The target is a DUF2190 family protein from an archaeon.

Target sequence: MADEHELVVETHLPINFTKATGGAMEQGAILKLTDPMTAIVGSADGDPCAGVVHTEVTAAEASASVSLYRGGIFRATAGVAGVTVGEAIQMDASTSPVNRLVDADVNSEQIVGTCLQTAASGARFLYELMPRSVDLA

Starting binder sequence: SEELRKAKRVVKEVLKEMFGEKNPLVKEALDEIDKAKSKDEMKKVIDKFAEKRFPDKQKRRVAQRILRALIDNKLSPENAKKEIREYLLQ

This is the structural model for those sequences.
């Protein structure tokens, strides 16, 4: 299982991003933001979040774009050391594909959203998707 | 404080069991943890230990995340040991 994010409450409509490279992008994958307004698979802890894939783009499709959610209540899988309700959360690149989330590092400025449910590593949990840059004290 | 004493006890237990009580890096970390006056100071010790023990950047960040969570009482010693085995010592 690739730990895809599951939409639980649709509070936002998805919007289109440029797709950085060829290949499939699975529904529920969380993607990294690159310049300009371009989405690619994640590769590092705390990558800037473009959003969560609304509609799968298969390898057979020659699409130059991907539709992403930038908001909503989702269920995802907790990464290393788990997640804590109320904490800001970030992308965790410890497993591939990069879909798991963890509590944000002290110095992380690239936030995926807010954890709504405490969970141990490997467990599913609820969160609010709200990609943003913040100064964490 | 009692919270700081608990954090010291559990972190020292995990370091000794998982990385070896006789390892010079562990001995150094244990001494520095004993002298730490806050959880923030403990986290600096842990970060330094991880930098020396895990030259691989990804393993270093994983070690730091696990041990910091242990300091903050967000992760039990049992689960910290399990995650160290799973992510760092395979």
């Amino acid at each position: 299982m690739a730990d895809e994010h599951e939409l639980v409450v649709e509070t936002h409509l998805p919007i289109n991003f440029t797709k950085a490279t060829g290949g499939a992008m699975e529904q529920g994958a969380i993607l990294k933001l690159t310049d300009p307004m371009t989405a690619i698979v994640g590769s590092a802890d705390g990558d800037p979040c473009a959003g969560v894939v609304h509609t799968e783009v298969t390898a057979a499709e020659a699409s130059a774009s991907v539709s992403l959610y930038r908001g909503g209540i989702f269920r995802a899988t907790a990464g290393v050391a788990g997640v804590t309700v109320g904490e800001a959360i970030q992308m965790d690149a410890s497993t591939s594909p990069v879909n798991r989330l963890v509590d944000a590092d002290v110095n992380s400025e690239q936030i995926v959203g807010t954890c709504l449910q405490t969970a141990a590593s490997g467990a599913r949990f609820l969160y609010e998707l709200m990609p943003r840059s913040v100064d964490l004290a | 404080s009692e919270e700081l004493r608990k954090a010291k006890r559990v972190v020292k237990e995990v370091l000794k069991e998982m990385f070896g009580e006789k390892n010079p890096l562990v001995k150094e970390a244990l001494d520095e943890i004993d002298k730490a006056k806050s959880k923030d100071e403990m986290k600096k010790v842990i970060d330094k230990f991880a930098e020396k023990r895990f030259p691989d950047k990804q393993k270093r960040r994983v070690a730091q995340r696990i041990l910091r969570a242990l300091i903050d009482n967000k992760l039990s010693p049992e689960n910290a040991k399990k995650e160290i085995r799973e992510y760092l010592l395979q």

All structures here are computed, and every change in binding is a prediction, not a measurement.

## Mutant 1: position 65

The binder mutation R65->H makes predicted binding much weaker than in the starting design. On the binder's fourth helix, R65 lies against target V80, A81 and V102, hydrogen-bonds to the backbone of D103 and forms a salt bridge with D105. Histidine is shorter and mostly neutral, so it probably cannot combine these roles, and the mutant has no reliable placement on the target.

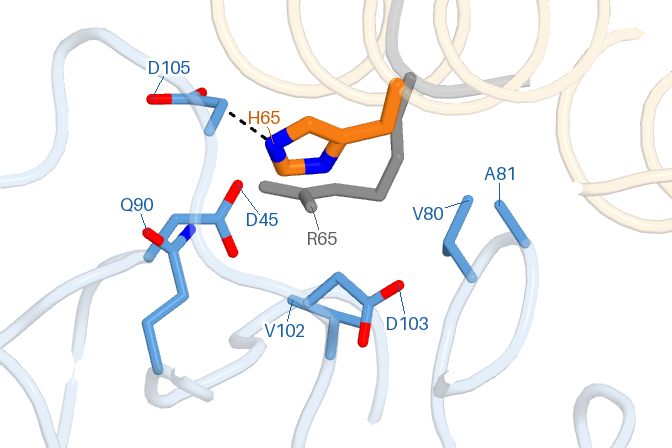
R65->H near target V80, V102, D103 and D105, with the old side chain gray, the new one orange and target residues blue. Each close-up shows one of several predicted models, with close polar atoms joined by dashes; the text follows the consensus of the predictions, so the two can differ.

## Mutant 2: position 40

With D40->N, predicted binding is essentially unchanged. This position on the binder's third helix makes no lasting contact with the target as either residue, which likely explains why its charge matters little. The starting design remains the running best.

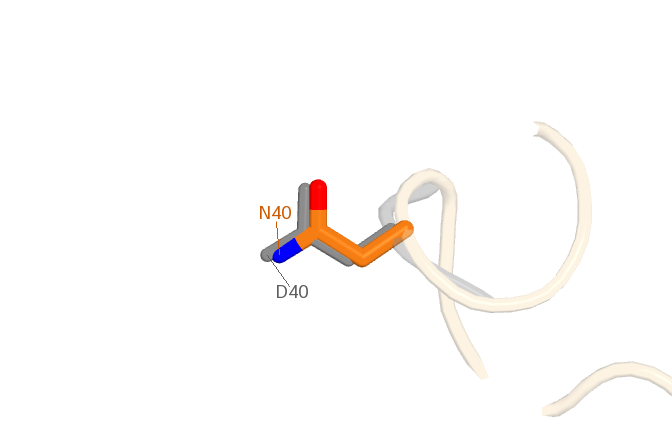
D40->N, with no target residue near enough to be drawn.

## Mutant 3: position 65

R65->E gives far weaker predicted binding, and the binding mode becomes uncertain. Glutamate brings a negative charge to the position that paired with target D105, plausibly turning attraction into repulsion. The mutation is dropped.

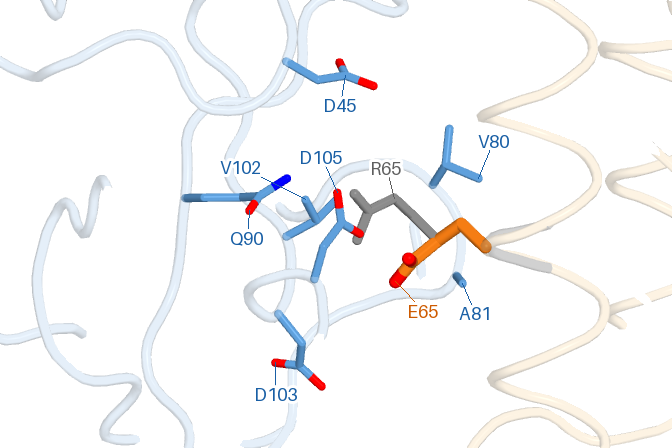
R65->E overlaid on the earlier design's pose, near target V80, D103 and D105.

## Mutant 4: positions 61 and 74

Predicted binding is much weaker for R61->K/K74->Y, and the pair is discarded. Binder R61, on the fourth helix, only grazes target D45, whereas K74, in the following loop, forms salt bridges with target E87 and D103. The mutant cannot be placed with confidence. Losing the charge at 74 is the likelier cause, though the mutations are not separated.

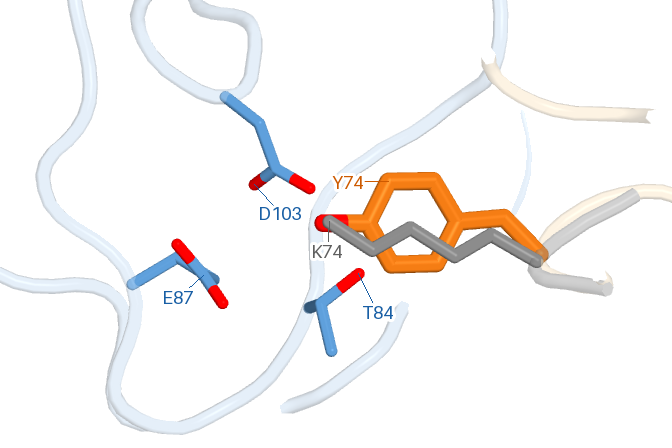
K74->Y overlaid on the earlier design's pose, near target T84, E87 and D103.

## Mutant 5: position 74

K74->E leaves predicted binding far weaker, with no well-defined complex. A carboxylate replaces the amine that paired with target E87 and D103, suggesting that this acidic patch needs a positive partner. K74 stays.

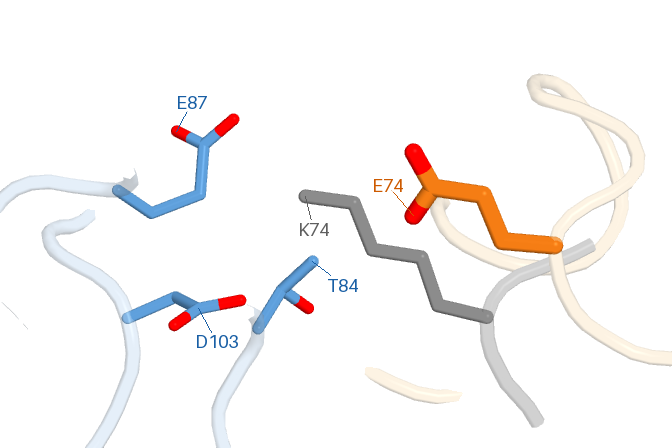
K74->E beside target T84, E87 and D103.

## Mutant 6: positions 69 and 75

For A69->I/L75->R, predicted binding is much weaker. In the running best, binder A69 on the fourth helix brushes target A81, and L75 in the loop rests against it. The mutant finds no dependable fit and is set aside. Isoleucine may crowd this small nonpolar contact, or arginine may bring it an unwelcome charge.

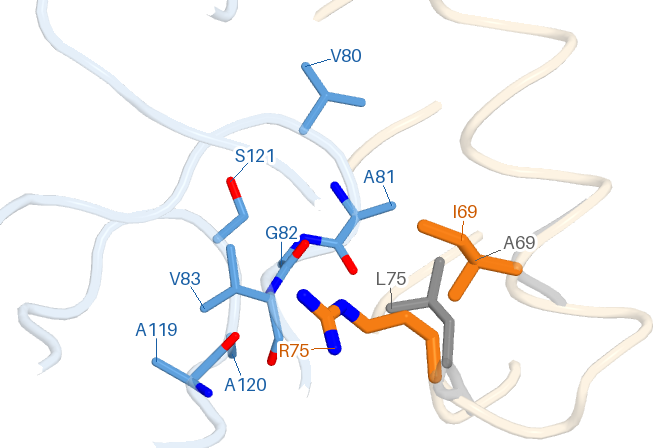
A69->I/L75->R overlaid on the earlier design's pose, near target V80, A81 and G82.

## Mutant 7: positions 65 and 74

R65->M/K74->R also yields much weaker predicted binding and an uncertain pose, so it is dropped. Methionine could cover target V80 and V102 but cannot reproduce the bonds from arginine to D103 and D105. Since position 74 keeps its charge, suspicion falls mainly on 65, although arginine at 74 may fit poorly too.

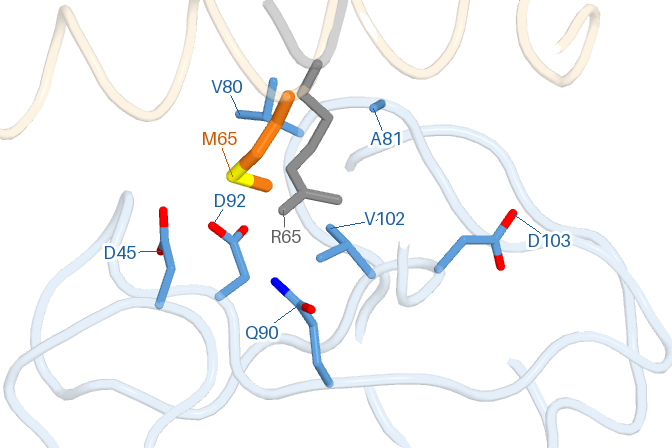
R65->M near target V80, A81, V102 and D103.

## Mutant 8: positions 58 and 74

Under Q58->R/K74->Q, predicted binding is far weaker. Binder Q58, on the fourth helix, only skims target A93 and S94, while glutamine at 74 cannot form salt bridges with E87 and D103. That loss may explain why no clear binding mode emerges, but the effect of R58 is unknown. The starting design is still the running best.

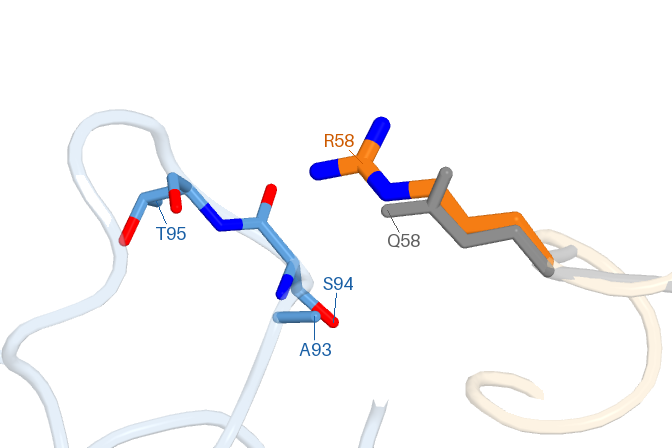
Q58->R overlaid on the earlier design's pose, near target A93, S94 and T95.

## Mutant 9: positions 57 and 83

K57->E/E83->D makes predicted binding stronger, and the mutant becomes the running best. Binder position 57, on the fourth helix, has no persistent target contact before or after. On the fifth helix, the shorter D83 retains the hydrogen bond that E83 made to the backbone of target A81. Meanwhile binder K74 loses its salt bridge with D103. These contacts do not explain the gain, and neither mutation can be credited alone.

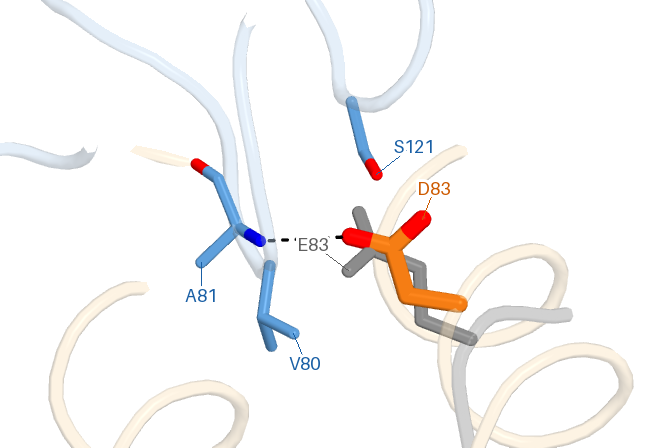
E83->D beside target V80, A81 and S121.

## Mutant 10: position 75

Predicted binding is stronger with L75->I, which is carried forward. Both binder residues sit against target A81, so the contact itself is unchanged. Isoleucine branches closer to the backbone and may fit more snugly or steady the loop.

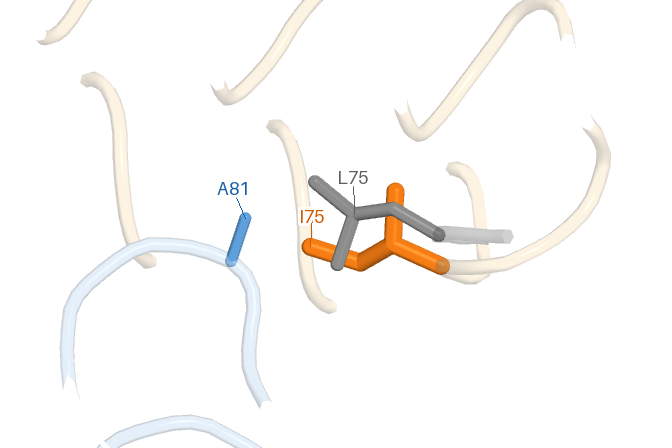
L75->I beside target A81.

## Mutant 11: position 62

V62->D gives stronger predicted binding and joins the running best. Like valine, the aspartate on the binder's fourth helix lies against target V80, but it adds a hydrogen bond to S94. Binder Q58 now hydrogen-bonds to target D45, and both Q58 and binder Y87 settle against S94. These gains apparently outweigh the cost of placing a negative charge near target D45 and D92.

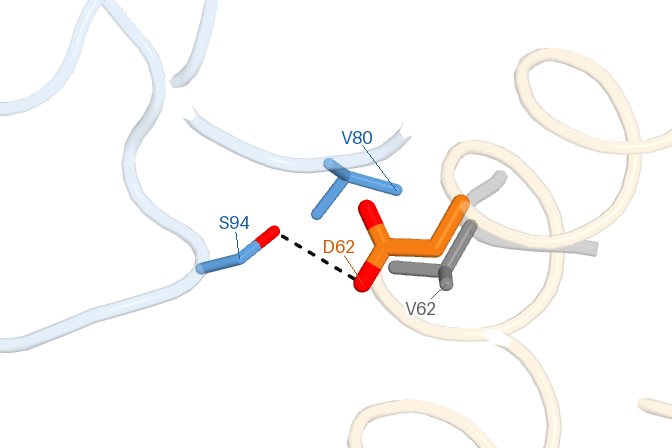
V62->D beside target V80 and S94.

## Mutant 12: positions 75 and 83

With I75->M/D83->E, predicted binding is much weaker, and the running best stands. Both binder positions had engaged target A81, through nonpolar contact and a backbone hydrogen bond, and the mutant has no trustworthy pose. Glutamate made that bond in the starting design, so it is not inherently unsuitable. Flexible methionine, or the two longer side chains together, may spoil the fit.

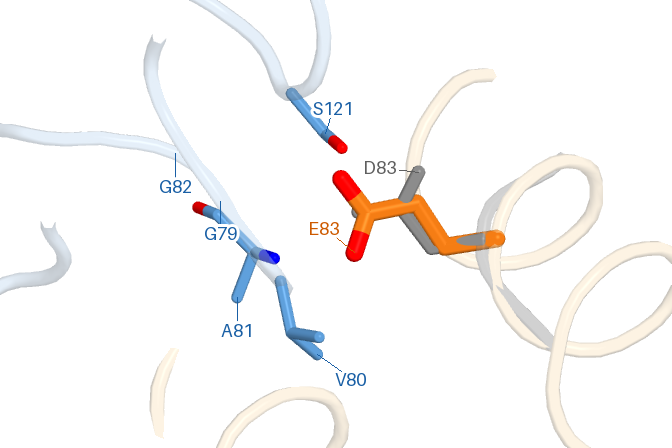
D83->E overlaid on the earlier design's pose, near target V80, A81 and S121.

## Mutant 13: positions 65 and 75

R65->M/I75->Y results in far weaker predicted binding and is not kept. Methionine again removes the polar groups that held target D103 and D105, while tyrosine brings a bulky ring to the contact with A81. Either could account for the unresolved binding mode.

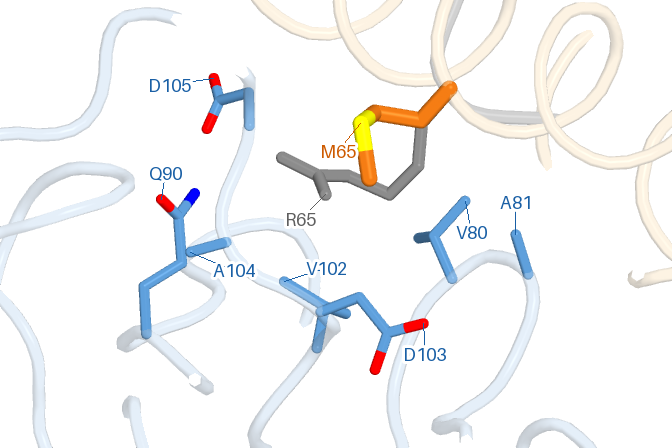
R65->M overlaid on the earlier design's pose, near target V102, D103 and D105.

## Mutant 14: position 83

For D83->Q, predicted binding is much weaker, so D83 stays. Glutamine preserves the hydrogen bond to the backbone of target A81 and even adds contact with S121. However, binder Q58 and D62 lose their hydrogen bonds to target S94, and K74 loses its salt bridge with E87. The longer, neutral side chain seems to shift the binder, trading distant bonds for a local contact.

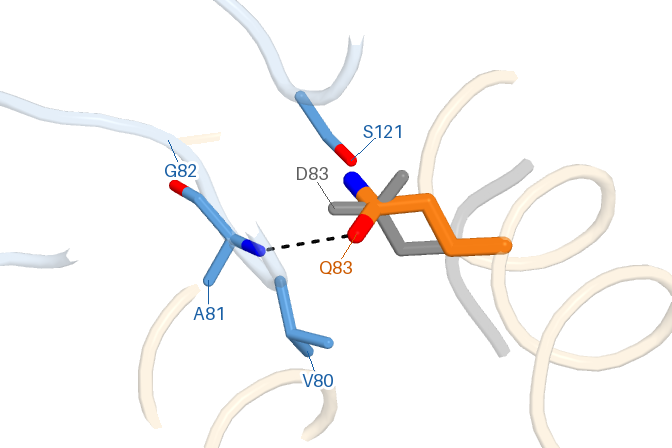
D83->Q near target V80, A81 and S121.

## Mutant 15: positions 11 and 62

V11->S/D62->N leads to stronger predicted binding, and both mutations are kept. Position 11, on the binder's first helix, has no regular target contact in either form. N62 keeps the contact with target V80 and the hydrogen bond to S94 without placing a charge near D45 and D92, although binder Q58 no longer nestles against S94. Relief of repulsion is a plausible explanation, but S11 may contribute.

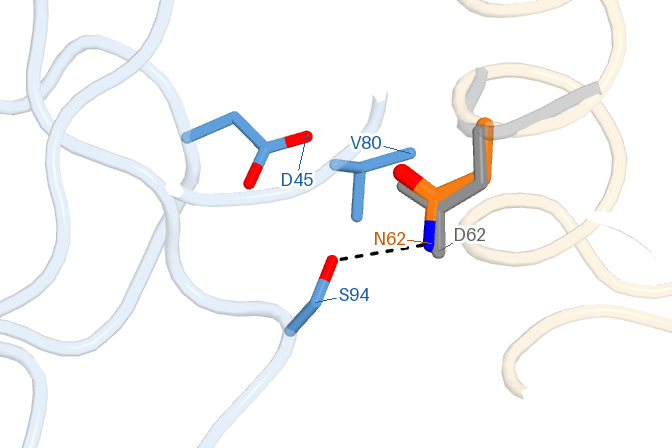
D62->N near target D45, V80 and S94.

## Mutant 16: positions 75 and 83

Predicted binding is far weaker with I75->S/D83->N, and the pair is dropped. Small, polar S75 loses the contact with target A81. N83 only grazes A81 and S121, without the backbone hydrogen bond, and binder K74 loses its salt bridge with E87. The hold around A81 appears to loosen from both sides.

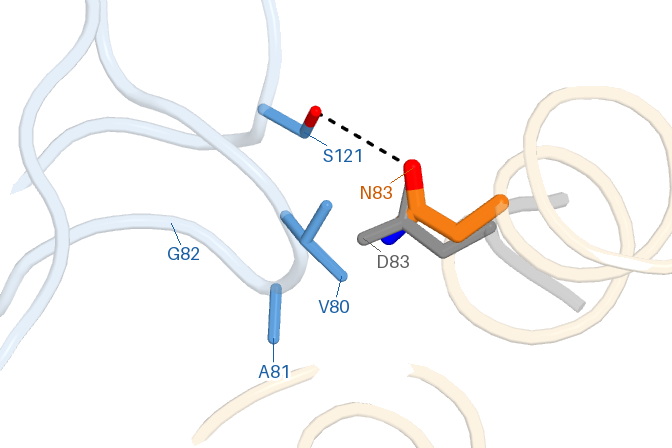
D83->N near target V80, A81 and S121.

## The resulting design

The best design overall is mutant 15, which carries V11->S/K57->E/V62->N/L75->I/E83->D relative to the start. Its predicted binding is much stronger, and its interface is modelled with confidence.

Final binder sequence: SEELRKAKRVSKEVLKEMFGEKNPLVKEALDEIDKAKSKDEMKKVIDKFAEKRFPDEQKRRNAQRILRALIDNKISPENAKKDIREYLLQ

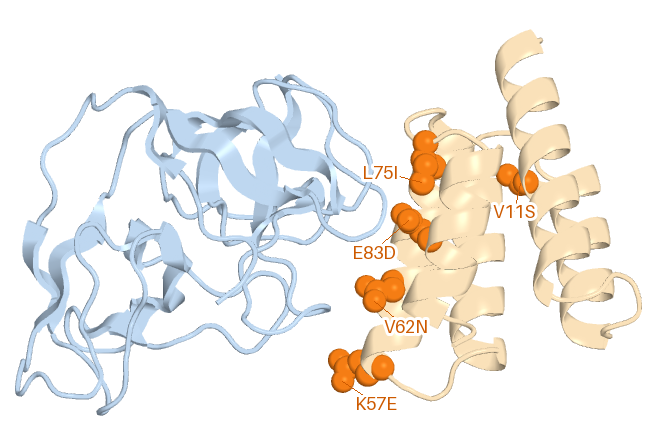
The final complex, with the target pale blue, the binder pale orange and side chains that differ from the start as orange spheres.

## What the target wants

The predictions favor a binder that covers the nonpolar V80 and A81 of the target and pairs with the polar groups around them. Binder R65 is central, lying along V80, A81 and V102 while bonding to the D103 backbone and to D105. Binder K74 supplies a positive charge for target E87. Every mutant that replaces either residue has much weaker predicted binding.

Around target A81, the predictions favor a branched aliphatic residue at binder position 75, with isoleucine ahead of leucine, and a carboxylate at 83 to accept the backbone hydrogen bond, aspartate in the best design. Binder position 62 suits a small polar side chain that touches target V80 and bonds to S94, probably best uncharged, as in asparagine.

Binder Q58, I66 and Y87 complete the modelled interface, though none is mutated alone. Q58 hydrogen-bonds to target D45 and S94, I66 covers V80, and Y87 lies against V80 and S94 while bonding to R100 and S121.

The predictions argue against acidic residues at binder positions 65 and 74, histidine at 65 and glutamine at 83. On the less direct evidence of paired mutations, they also disfavor methionine at 65, neutral residues at 74, asparagine at 83, and long, aromatic or polar side chains at 75.